# Fitting a minibinder to a phosphoribosyltransferase domain

How can a small helical protein grip a surface made largely of loops, where greasy side chains lie among charges and backbone polar groups? Covering the former is useful, but stripping water from the latter has a cost unless they find new partners. This site belongs to a phosphoribosyltransferase domain-containing protein from Cerasicoccus arenae, and the binder has 85 residues.

Target sequence: MDDIIPVNQEMVLPRHLPYVSYSEGKGNSHVKTIARDDTALQTPPPMETQRRIGPDEIDTAIQSIVDQIVVLEPEPSKLIVVGVANGGVPFGQILAKRLSERYGSEIPLGQVNITFHRDDLGQNSVLPEKFRTSLPVEPDGHIVILADDVIFSGRSVRAALAELFDLGRPDSVRLAILFDRGSRRLPIQPDVIGFQENVDASQRVKVLLDPTNASRNEISLSSK

Starting binder: SRAEHEARVRELFRELNAALRRTIDAADAGDPERTRRARADARRGYRRHLKARIPGLDDNEISDDDVDYFIDEVVESGLEKRAAQ

A model of the two together, with the target as the first chain:
């Protein structure tokens, strides 16, 4: 098991992308040469092709996300980062740390769990408390940076928003996504994106983030 | 209806919780085949419960790694609690 908190395994989605881009670097510098192929986007991938995005490209993408958040929300006093468990938790940890460094003040960090209702945890269940939705402050009056590793249909983001709003009424929510694989089924669009590619339904996207060791960070796309 | 949907979600959670408890029991007893069978039930229960809780969620949005991580954490936590008694 990678483990008690396998950032990696919880972030894996079964999709592959032919290319990736992000907005901060003002170009698709570290993935565009492997993904930038308009002809390939018109032809679905026939078989498994393993692609990897390594730690340096992920670092650049996360830095781009941080830069964009600072532009969107120049005043940090109302910010909270909320990771969508489970894959968004390590991403949220990384974002909160880097945002805190950029603003020069501590940005609070919480999480929402979309798998279980809060009433499902406790003495009558075997669920560990670590899965509980937890915010360090009430969301009222705050700007929430809702962070998740991968967006697909948008249904999990909708569920995360529902969970968040059950706790209170933030002034606004910004959606930060590390990897947008396309194929939305809801009118939900991230405010900031690290990587963006249309990944065929036959493929998976696996995101591995270690907040304590960035050299382990990896995004892989493979056939199911 | 909404009431029927909520009742189904709660029923599916009870089934998942029971399968997880059986998995902990089997692991605690050191019975690998019993553990494997209960774990298979828990995997199916997790997926059924989550799809009911988030209507329209496609099965391919639920990774096997997420399911296995969840079950492993529950079993580890359950065994730790028993050892601490």
């Amino acid at each position: 098991m990678d483990d008690i908190i396998p950032v990696n395994q919880e972030m894996v989605l079964p999709r592959h992308l032919p290319y990736v881009s992000y907005s901060e670097g003002k170009g698709n510098s570290h993935v565009k040469t492997i993904a930038r192929d308009d002809t390939a986007l018109q032809t679905p991938p026939p078989m498994e092709t393993q692609r990897r995005i390594g730690p340096d490209e992920i670092d650049t993408a996360i830095q781009s996300i941080v830069d964009q958040i600072v532009v969107l929300e120049p005043e940090p006093s109302k910010l909270i980062v909320v990771g969508v468990a489970n894959g968004g938790v390590p991403f949220g940890q990384i974002l909160a740390k880097r945002l805190s460094e950029r603003y020069g003040s501590e940005i609070p960090l919480g999480q929402v769990n979309i798998t279980f209702h809060r009433d499902d945890l406790g003495q009558n269940s075997v669920l560990p408390e670590k899965f509980r939705t937890s915010l360090p402050v009430e969301p009222d009056g705050h700007i929430v940076i809702l962070a998740d590793d991968v967006i697909f249909s948008g249904r999990s983001v909708r569920a995360a928003l529902a969970e968040l709003f059950d706790l209170g009424r933030p002034d606004s929510v910004r959606l930060a996504i590390l990897f947008d694989r396309g194929s939305r089924r809801l009118p939900i669009q991230p405010d900031v994106i690290g990587f963006q590619e249309n990944v065929d339904a036959s493929q998976r996207v696996k995101v591995l983030l270690d907040p304590t060791n960035a050299s382990r960070n990896e995004i892989s796309l493979s056939s199911k | 209806s909404r009431a029927e949907h909520e009742a189904r979600v709660r029923e599916l959670f009870r089934e998942l919780n029971a399968a997880l408890r059986r998995t902990i029991d089997a692991a605690d007893a050191g019975d690998p085949e019993r553990t494997r069978r209960a774990r298979a039930d828990a995997r199916r229960g997790y997926r059924r419960h989550l799809k009911a809780r988030i209507p329209g969620l496609d099965d391919n949005e639920i990774s096997d790694d997420d399911v296995d991580y969840f079950i492993d954490e529950v079993v580890e936590s359950g065994l730790e609690k028993r050892a601490a008694q």

All structures and outcomes here come from computed predictions, not from binding measurements. Every replacement is in the binder, and each mutant is built on and compared with the best design so far.

## 1. E61S+E73W

Problem: What happens when a loop glutamate becomes serine and a helix 3 glutamate becomes tryptophan?

Solution: The calculation strongly disfavors the pair. Originally, E61 lies against target F152 and hydrogen-bonds to S153, while E73 forms a salt bridge with target K130. Serine is shorter and tryptophan cannot pair charges, but the mutant's placement is too uncertain to read new contacts.

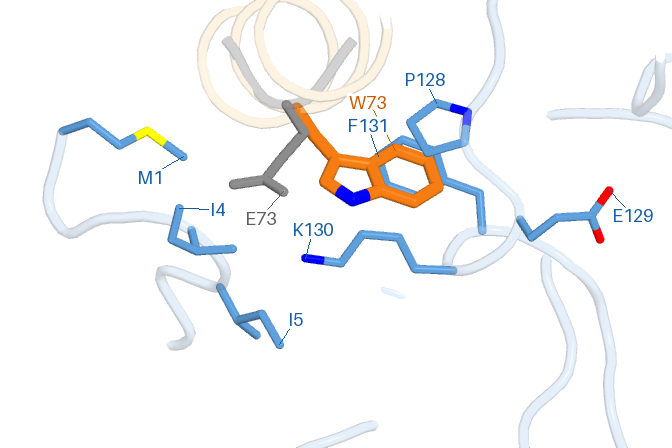
E73W overlaid on the earlier pose near target K130 and F131, with the old side chain gray, the new one orange and target residues blue. Throughout, dashed lines are the polar contacts of just the one model drawn; the discussion ignores those that don't recur across predictions.

## 2. L50K

Problem: How does lysine compare with leucine at this helix 2 position?

Solution: Lysine is favored by the calculation. Leucine only grazes target I114 and T115, whereas lysine rests against T115 and hydrogen-bonds to it, plausibly because its long, polar-tipped chain suits threonine. The binder also shifts, bringing its Y46 against target F116. L50K is carried forward.

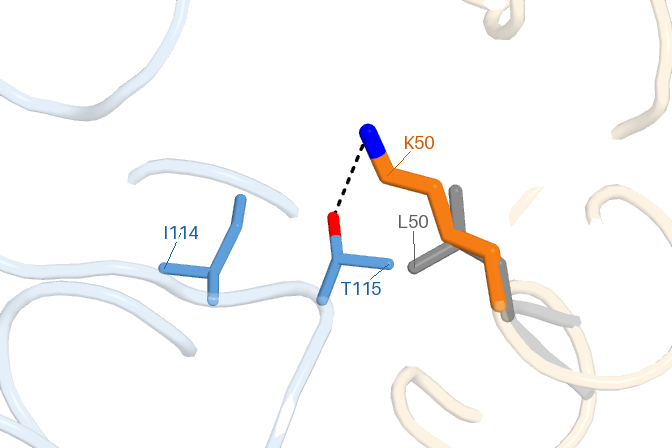
L50K beside target I114 and T115.

## 3. R34A

Problem: Does trimming this helix 2 arginine to alanine matter?

Solution: The calculation is indifferent. Neither side chain makes lasting contact with the target, which probably explains why. R34 stays.

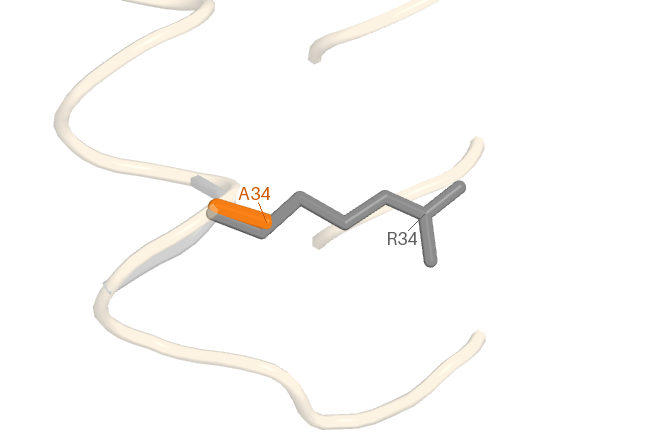
R34A with the old binder overlaid on the new pose and no target residue near enough to draw.

## 4. R53G+E73D

Problem: What follows from glycine in helix 2 and a shorter acid in helix 3?

Solution: This mutant is disfavored. Aspartate preserves the contacts with target K130 and F131, but glycine gives up arginine's contact with target H117 and salt bridge to E163. That makes R53G the likelier cause, although the pose also moves and binder Y69 leaves target N86.

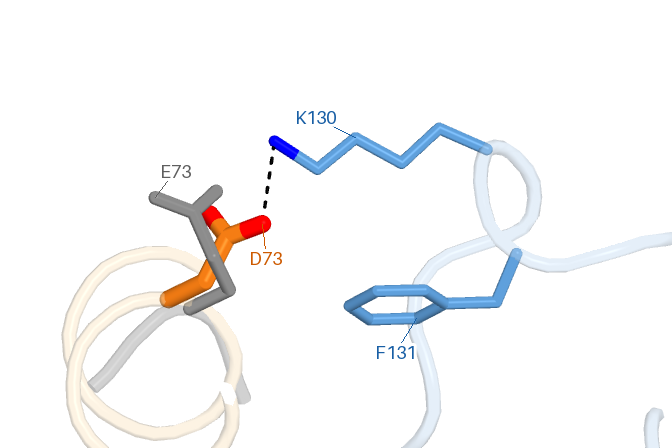
E73D beside target K130 and F131.

## 5. D65Q+F70Q

Problem: How do these glutamines fare in helix 3?

Solution: They leave the prediction about level and are not kept. Q65 still touches target K206 but loses the salt bridge. Q70 trades phenylalanine's contacts with target F116 and L127 for a hydrogen bond to N86, while staying against F131. Gains and losses may cancel.

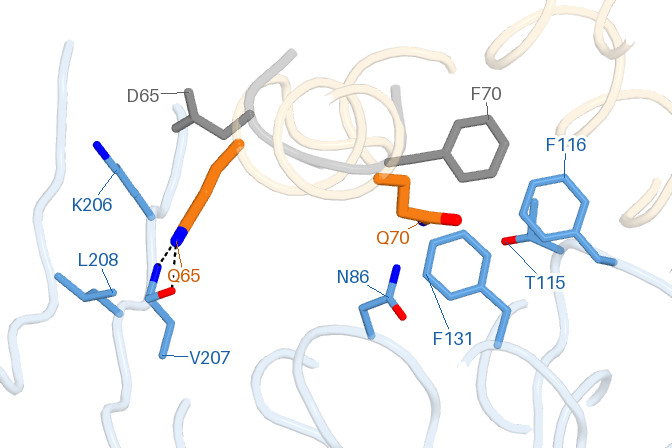
D65Q+F70Q with target N86, F116, F131 and K206.

## 6. L57K+Y69R

Problem: What do positive charges do at loop position 57 and helix 3 position 69?

Solution: The calculation shows no real preference, so neither is adopted. L57 has only faint contacts to lose, but arginine abandons Y69's contacts with target N86 and F131 and its hydrogen bond to K130. The contacts do not explain why this costs so little.

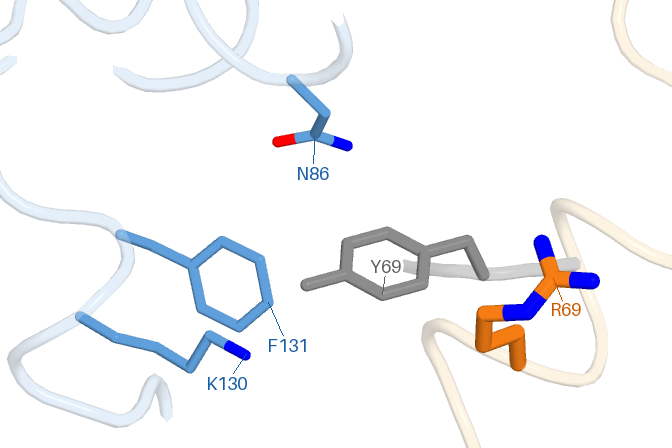
Y69R near target N86, K130 and F131.

## 7. I54V

Problem: What if this loop isoleucine is shortened to valine?

Solution: The result is essentially unchanged. Valine, also branched and nonpolar, reaches the same target residues, I114, R155 and A159, so the extra carbon seems dispensable. I54 remains.

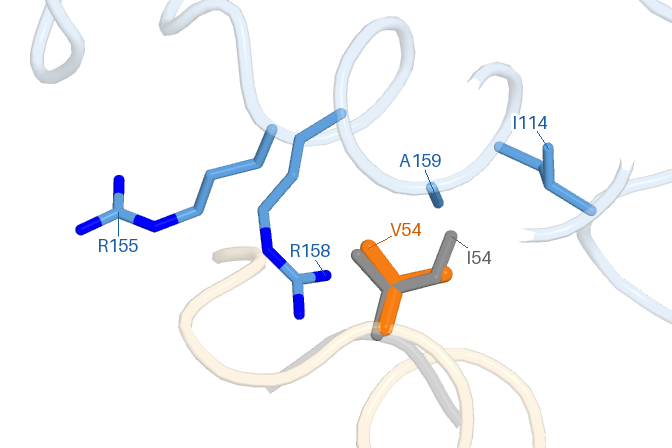
I54V among target I114, R155 and A159.

## 8. I24A+H49Y

Problem: How does alanine in helix 1 combine with tyrosine in helix 2?

Solution: The combination is heavily disfavored. Alanine loses isoleucine's contact with target V126. Tyrosine exchanges histidine's hydrogen bond to the target T115 backbone for one to D120, while binder R53 switches from target E163 to D120 and binder F13 leaves target L127. Either the lost nonpolar cover or this rearrangement could be responsible.

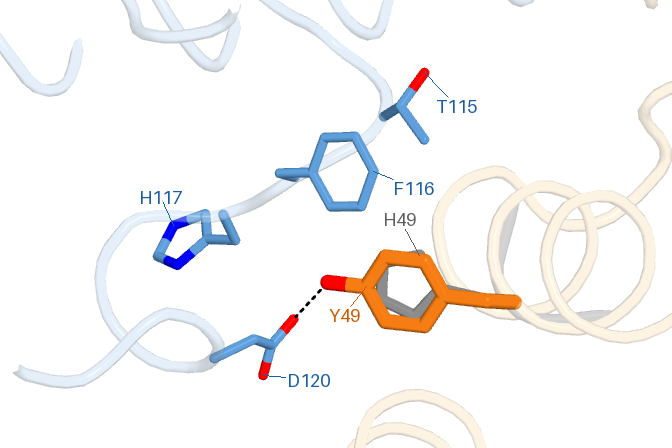
H49Y near target T115, F116 and D120.

## 9. F13N+N17I

Problem: What if helix 1 turns polar at position 13 and nonpolar at 17?

Solution: The calculation disfavors the exchange. N13 hydrogen-bonds to the target D120 backbone but lacks phenylalanine's contacts with F116 and L127. Isoleucine's side chain cannot reproduce N17's hydrogen bonds to the backbone of target N124 and V126. Each replacement appears mismatched to its surroundings, though neither is tested alone.

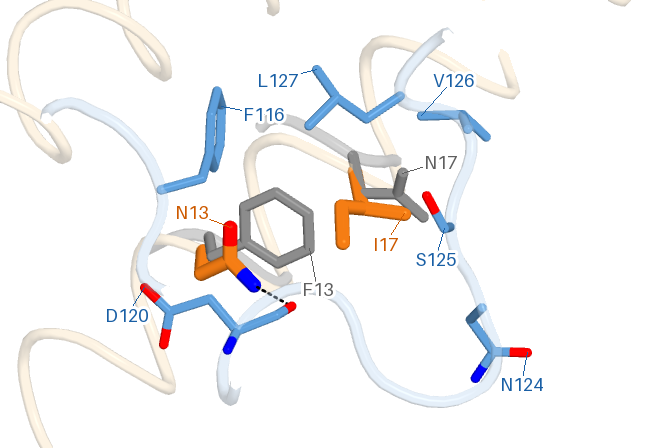
F13N+N17I with target F116, D120, N124, V126 and L127.

## 10. H49F+F70L

Problem: What comes of phenylalanine in helix 2 together with leucine in helix 3?

Solution: The calculation favors this mutant. F49 gives up histidine's backbone hydrogen bond but lies against target T115 and F116, while L70 keeps F116 and F131 and releases L127. In the shifted pose, binder R53 hydrogen-bonds to target H117 and pairs with D120 instead of E163, and binder K50 loses its hydrogen bond. A better nonpolar fit around F116 is plausible, but the credit cannot be divided. Both replacements are carried forward.

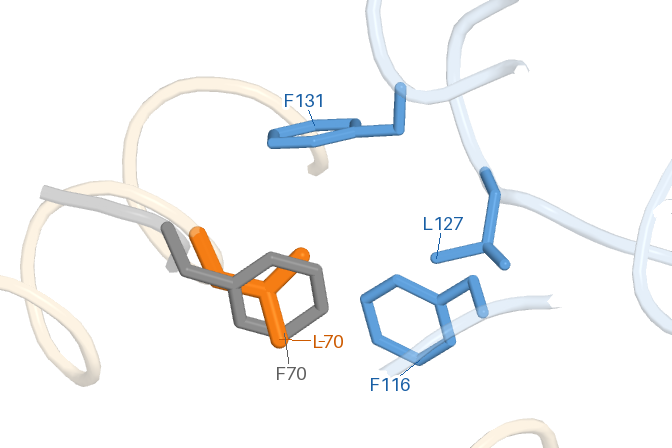
F70L near target F116, L127 and F131.

## 11. F13Y+V74F

Problem: What is the effect of larger side chains in helices 1 and 3?

Solution: They are sharply disfavored. Y13 keeps target F116 but loses D120 and L127, while F74 adds L127 to valine's contacts with V126 and P128. The pose shifts, binder N17 loses its backbone hydrogen bonds, and binder L20 leaves target V126. The added bulk may push helix 1 off this loop.

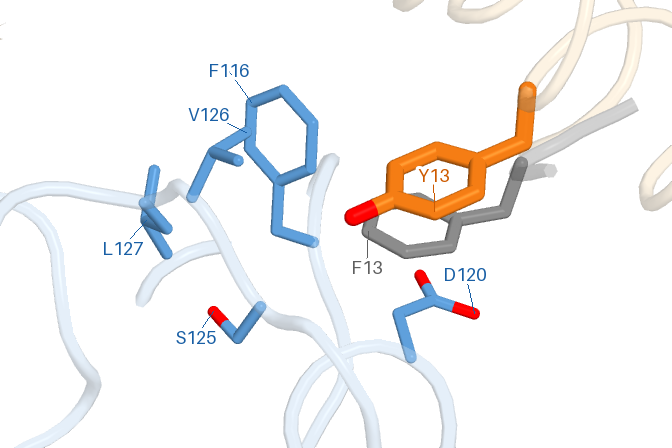
F13Y near target F116, D120 and L127.

## 12. E61Q+D66Y

Problem: What happens when acids at loop position 61 and helix 3 position 66 become neutral?

Solution: The calculation disfavors this by a wide margin. Y66 gains a hydrogen bond to target N86, but Q61 loses the one to S153 and only brushes F152. As the binder moves, its I54 and G56 let go of target R155. Position 61 may need glutamate, though both mutants that alter it carry another replacement.

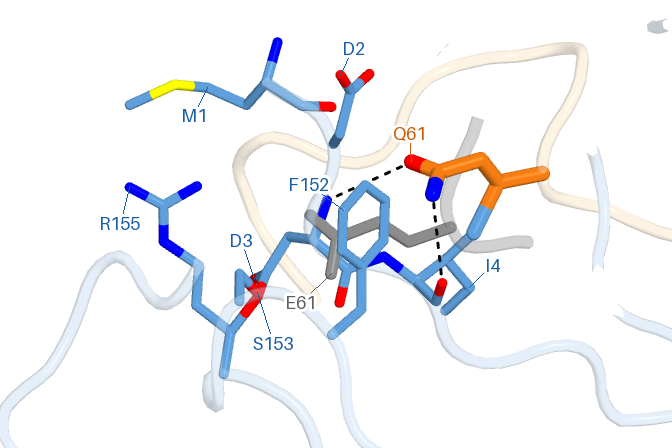
E61Q near target F152, S153 and R155.

## 13. R53H+Y69L

Problem: How do histidine in helix 2 and leucine in helix 3 perform?

Solution: The pair is strongly disfavored. Histidine hydrogen-bonds to the target I114 backbone but loses arginine's links to H117 and D120. Leucine drops Y69's contacts with target N86, K130 and F131. Since mutant 6 tolerates losing those, suspicion falls mainly on R53H, which is shorter and usually uncharged.

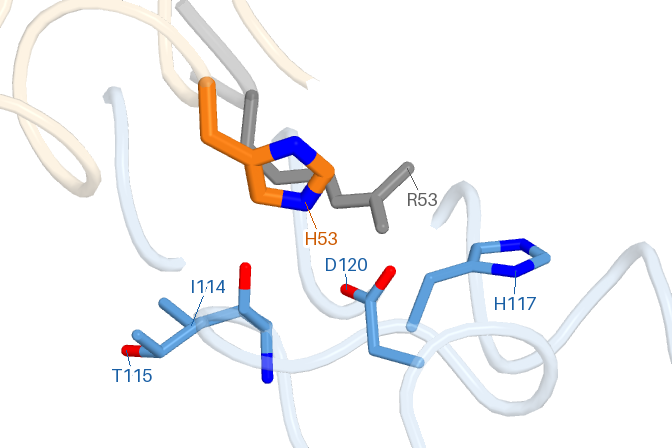
R53H with target I114, T115, H117 and D120.

## 14. I54S+G56Q

Problem: What do these polar replacements do to the loop after helix 2?

Solution: They are neither favored nor disfavored, and are left behind. Serine loses most of isoleucine's contacts, but Q56 keeps the backbone hydrogen bond to target R155 and leans against that residue. Binder L57 and D58 also engage R155, the latter through a salt bridge, perhaps compensating.

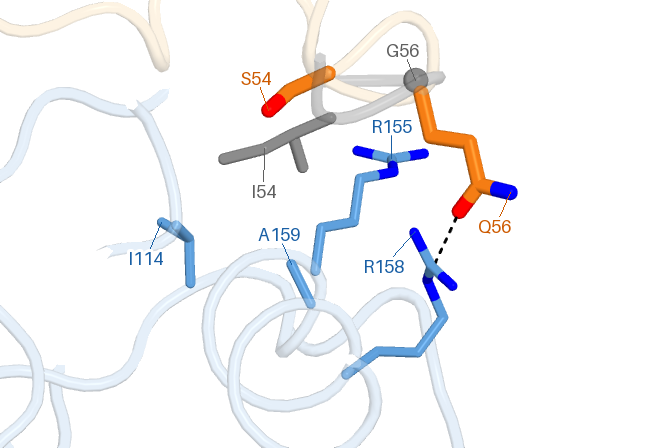
I54S+G56Q near target I114, R155 and A159.

## 15. N17G+I62A

Problem: What results from smaller residues at helix 1 position 17 and loop position 62?

Solution: This mutant is heavily disfavored by the calculation. Position 62 has no lasting target contact either way, whereas glycine loses N17's hydrogen bonds to the backbone of target N124 and V126, and the pose shifts. N17G is the likelier cause, although I62A could disturb the binder's own fold.

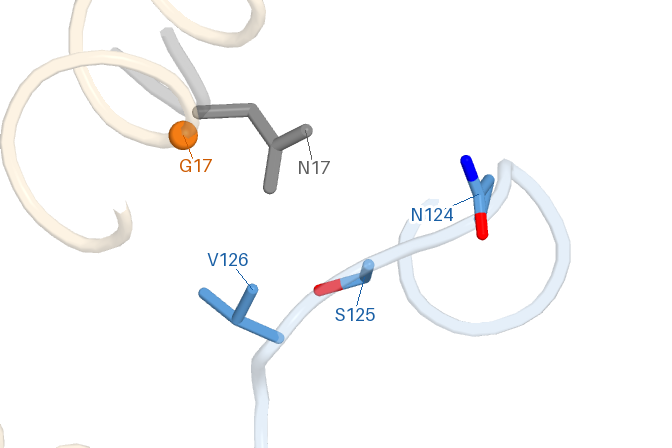
N17G beside target N124, S125 and V126.

## What this target wants

The overall best is mutant 10, carrying H49F+L50K+F70L. The calculation favors it greatly over the start and models its interface confidently.

Final binder: SRAEHEARVRELFRELNAALRRTIDAADAGDPERTRRARADARRGYRRFKKARIPGLDDNEISDDDVDYLIDEVVESGLEKRAAQ

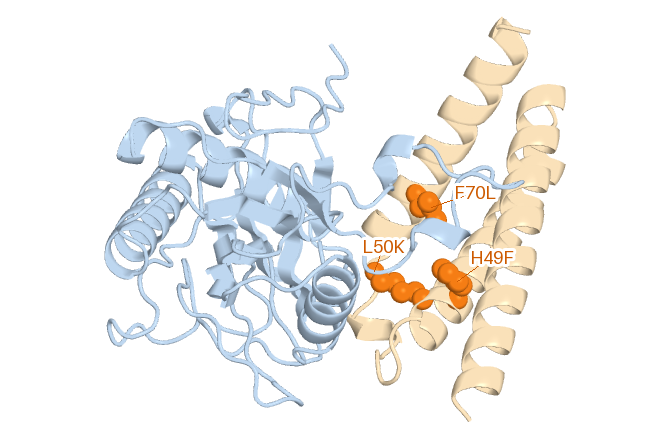
The final complex, with the target pale blue, the binder pale orange and side chains that differ from the start as orange spheres.

The predictions favor nonpolar cover of target F116 by binder F13, F49 and L70, and of target V126 by binder L20, I24 and V74. Around these, they favor well-matched polar groups on the binder: N17 for the target's loop backbone, K50 beside T115, R53 for H117 and D120, E61 for S153, and probably an acid at 73 for K130.

Binder positions 34, 54, 56, 57, 65 and 69 appear more forgiving, and 70 can accept glutamine. The predictions discourage replacing N17, R53 or E61, shrinking I24 alongside H49Y, and enlarging positions 13 and 74 together. Because these warnings all come from paired replacements, each single position's role remains an inference.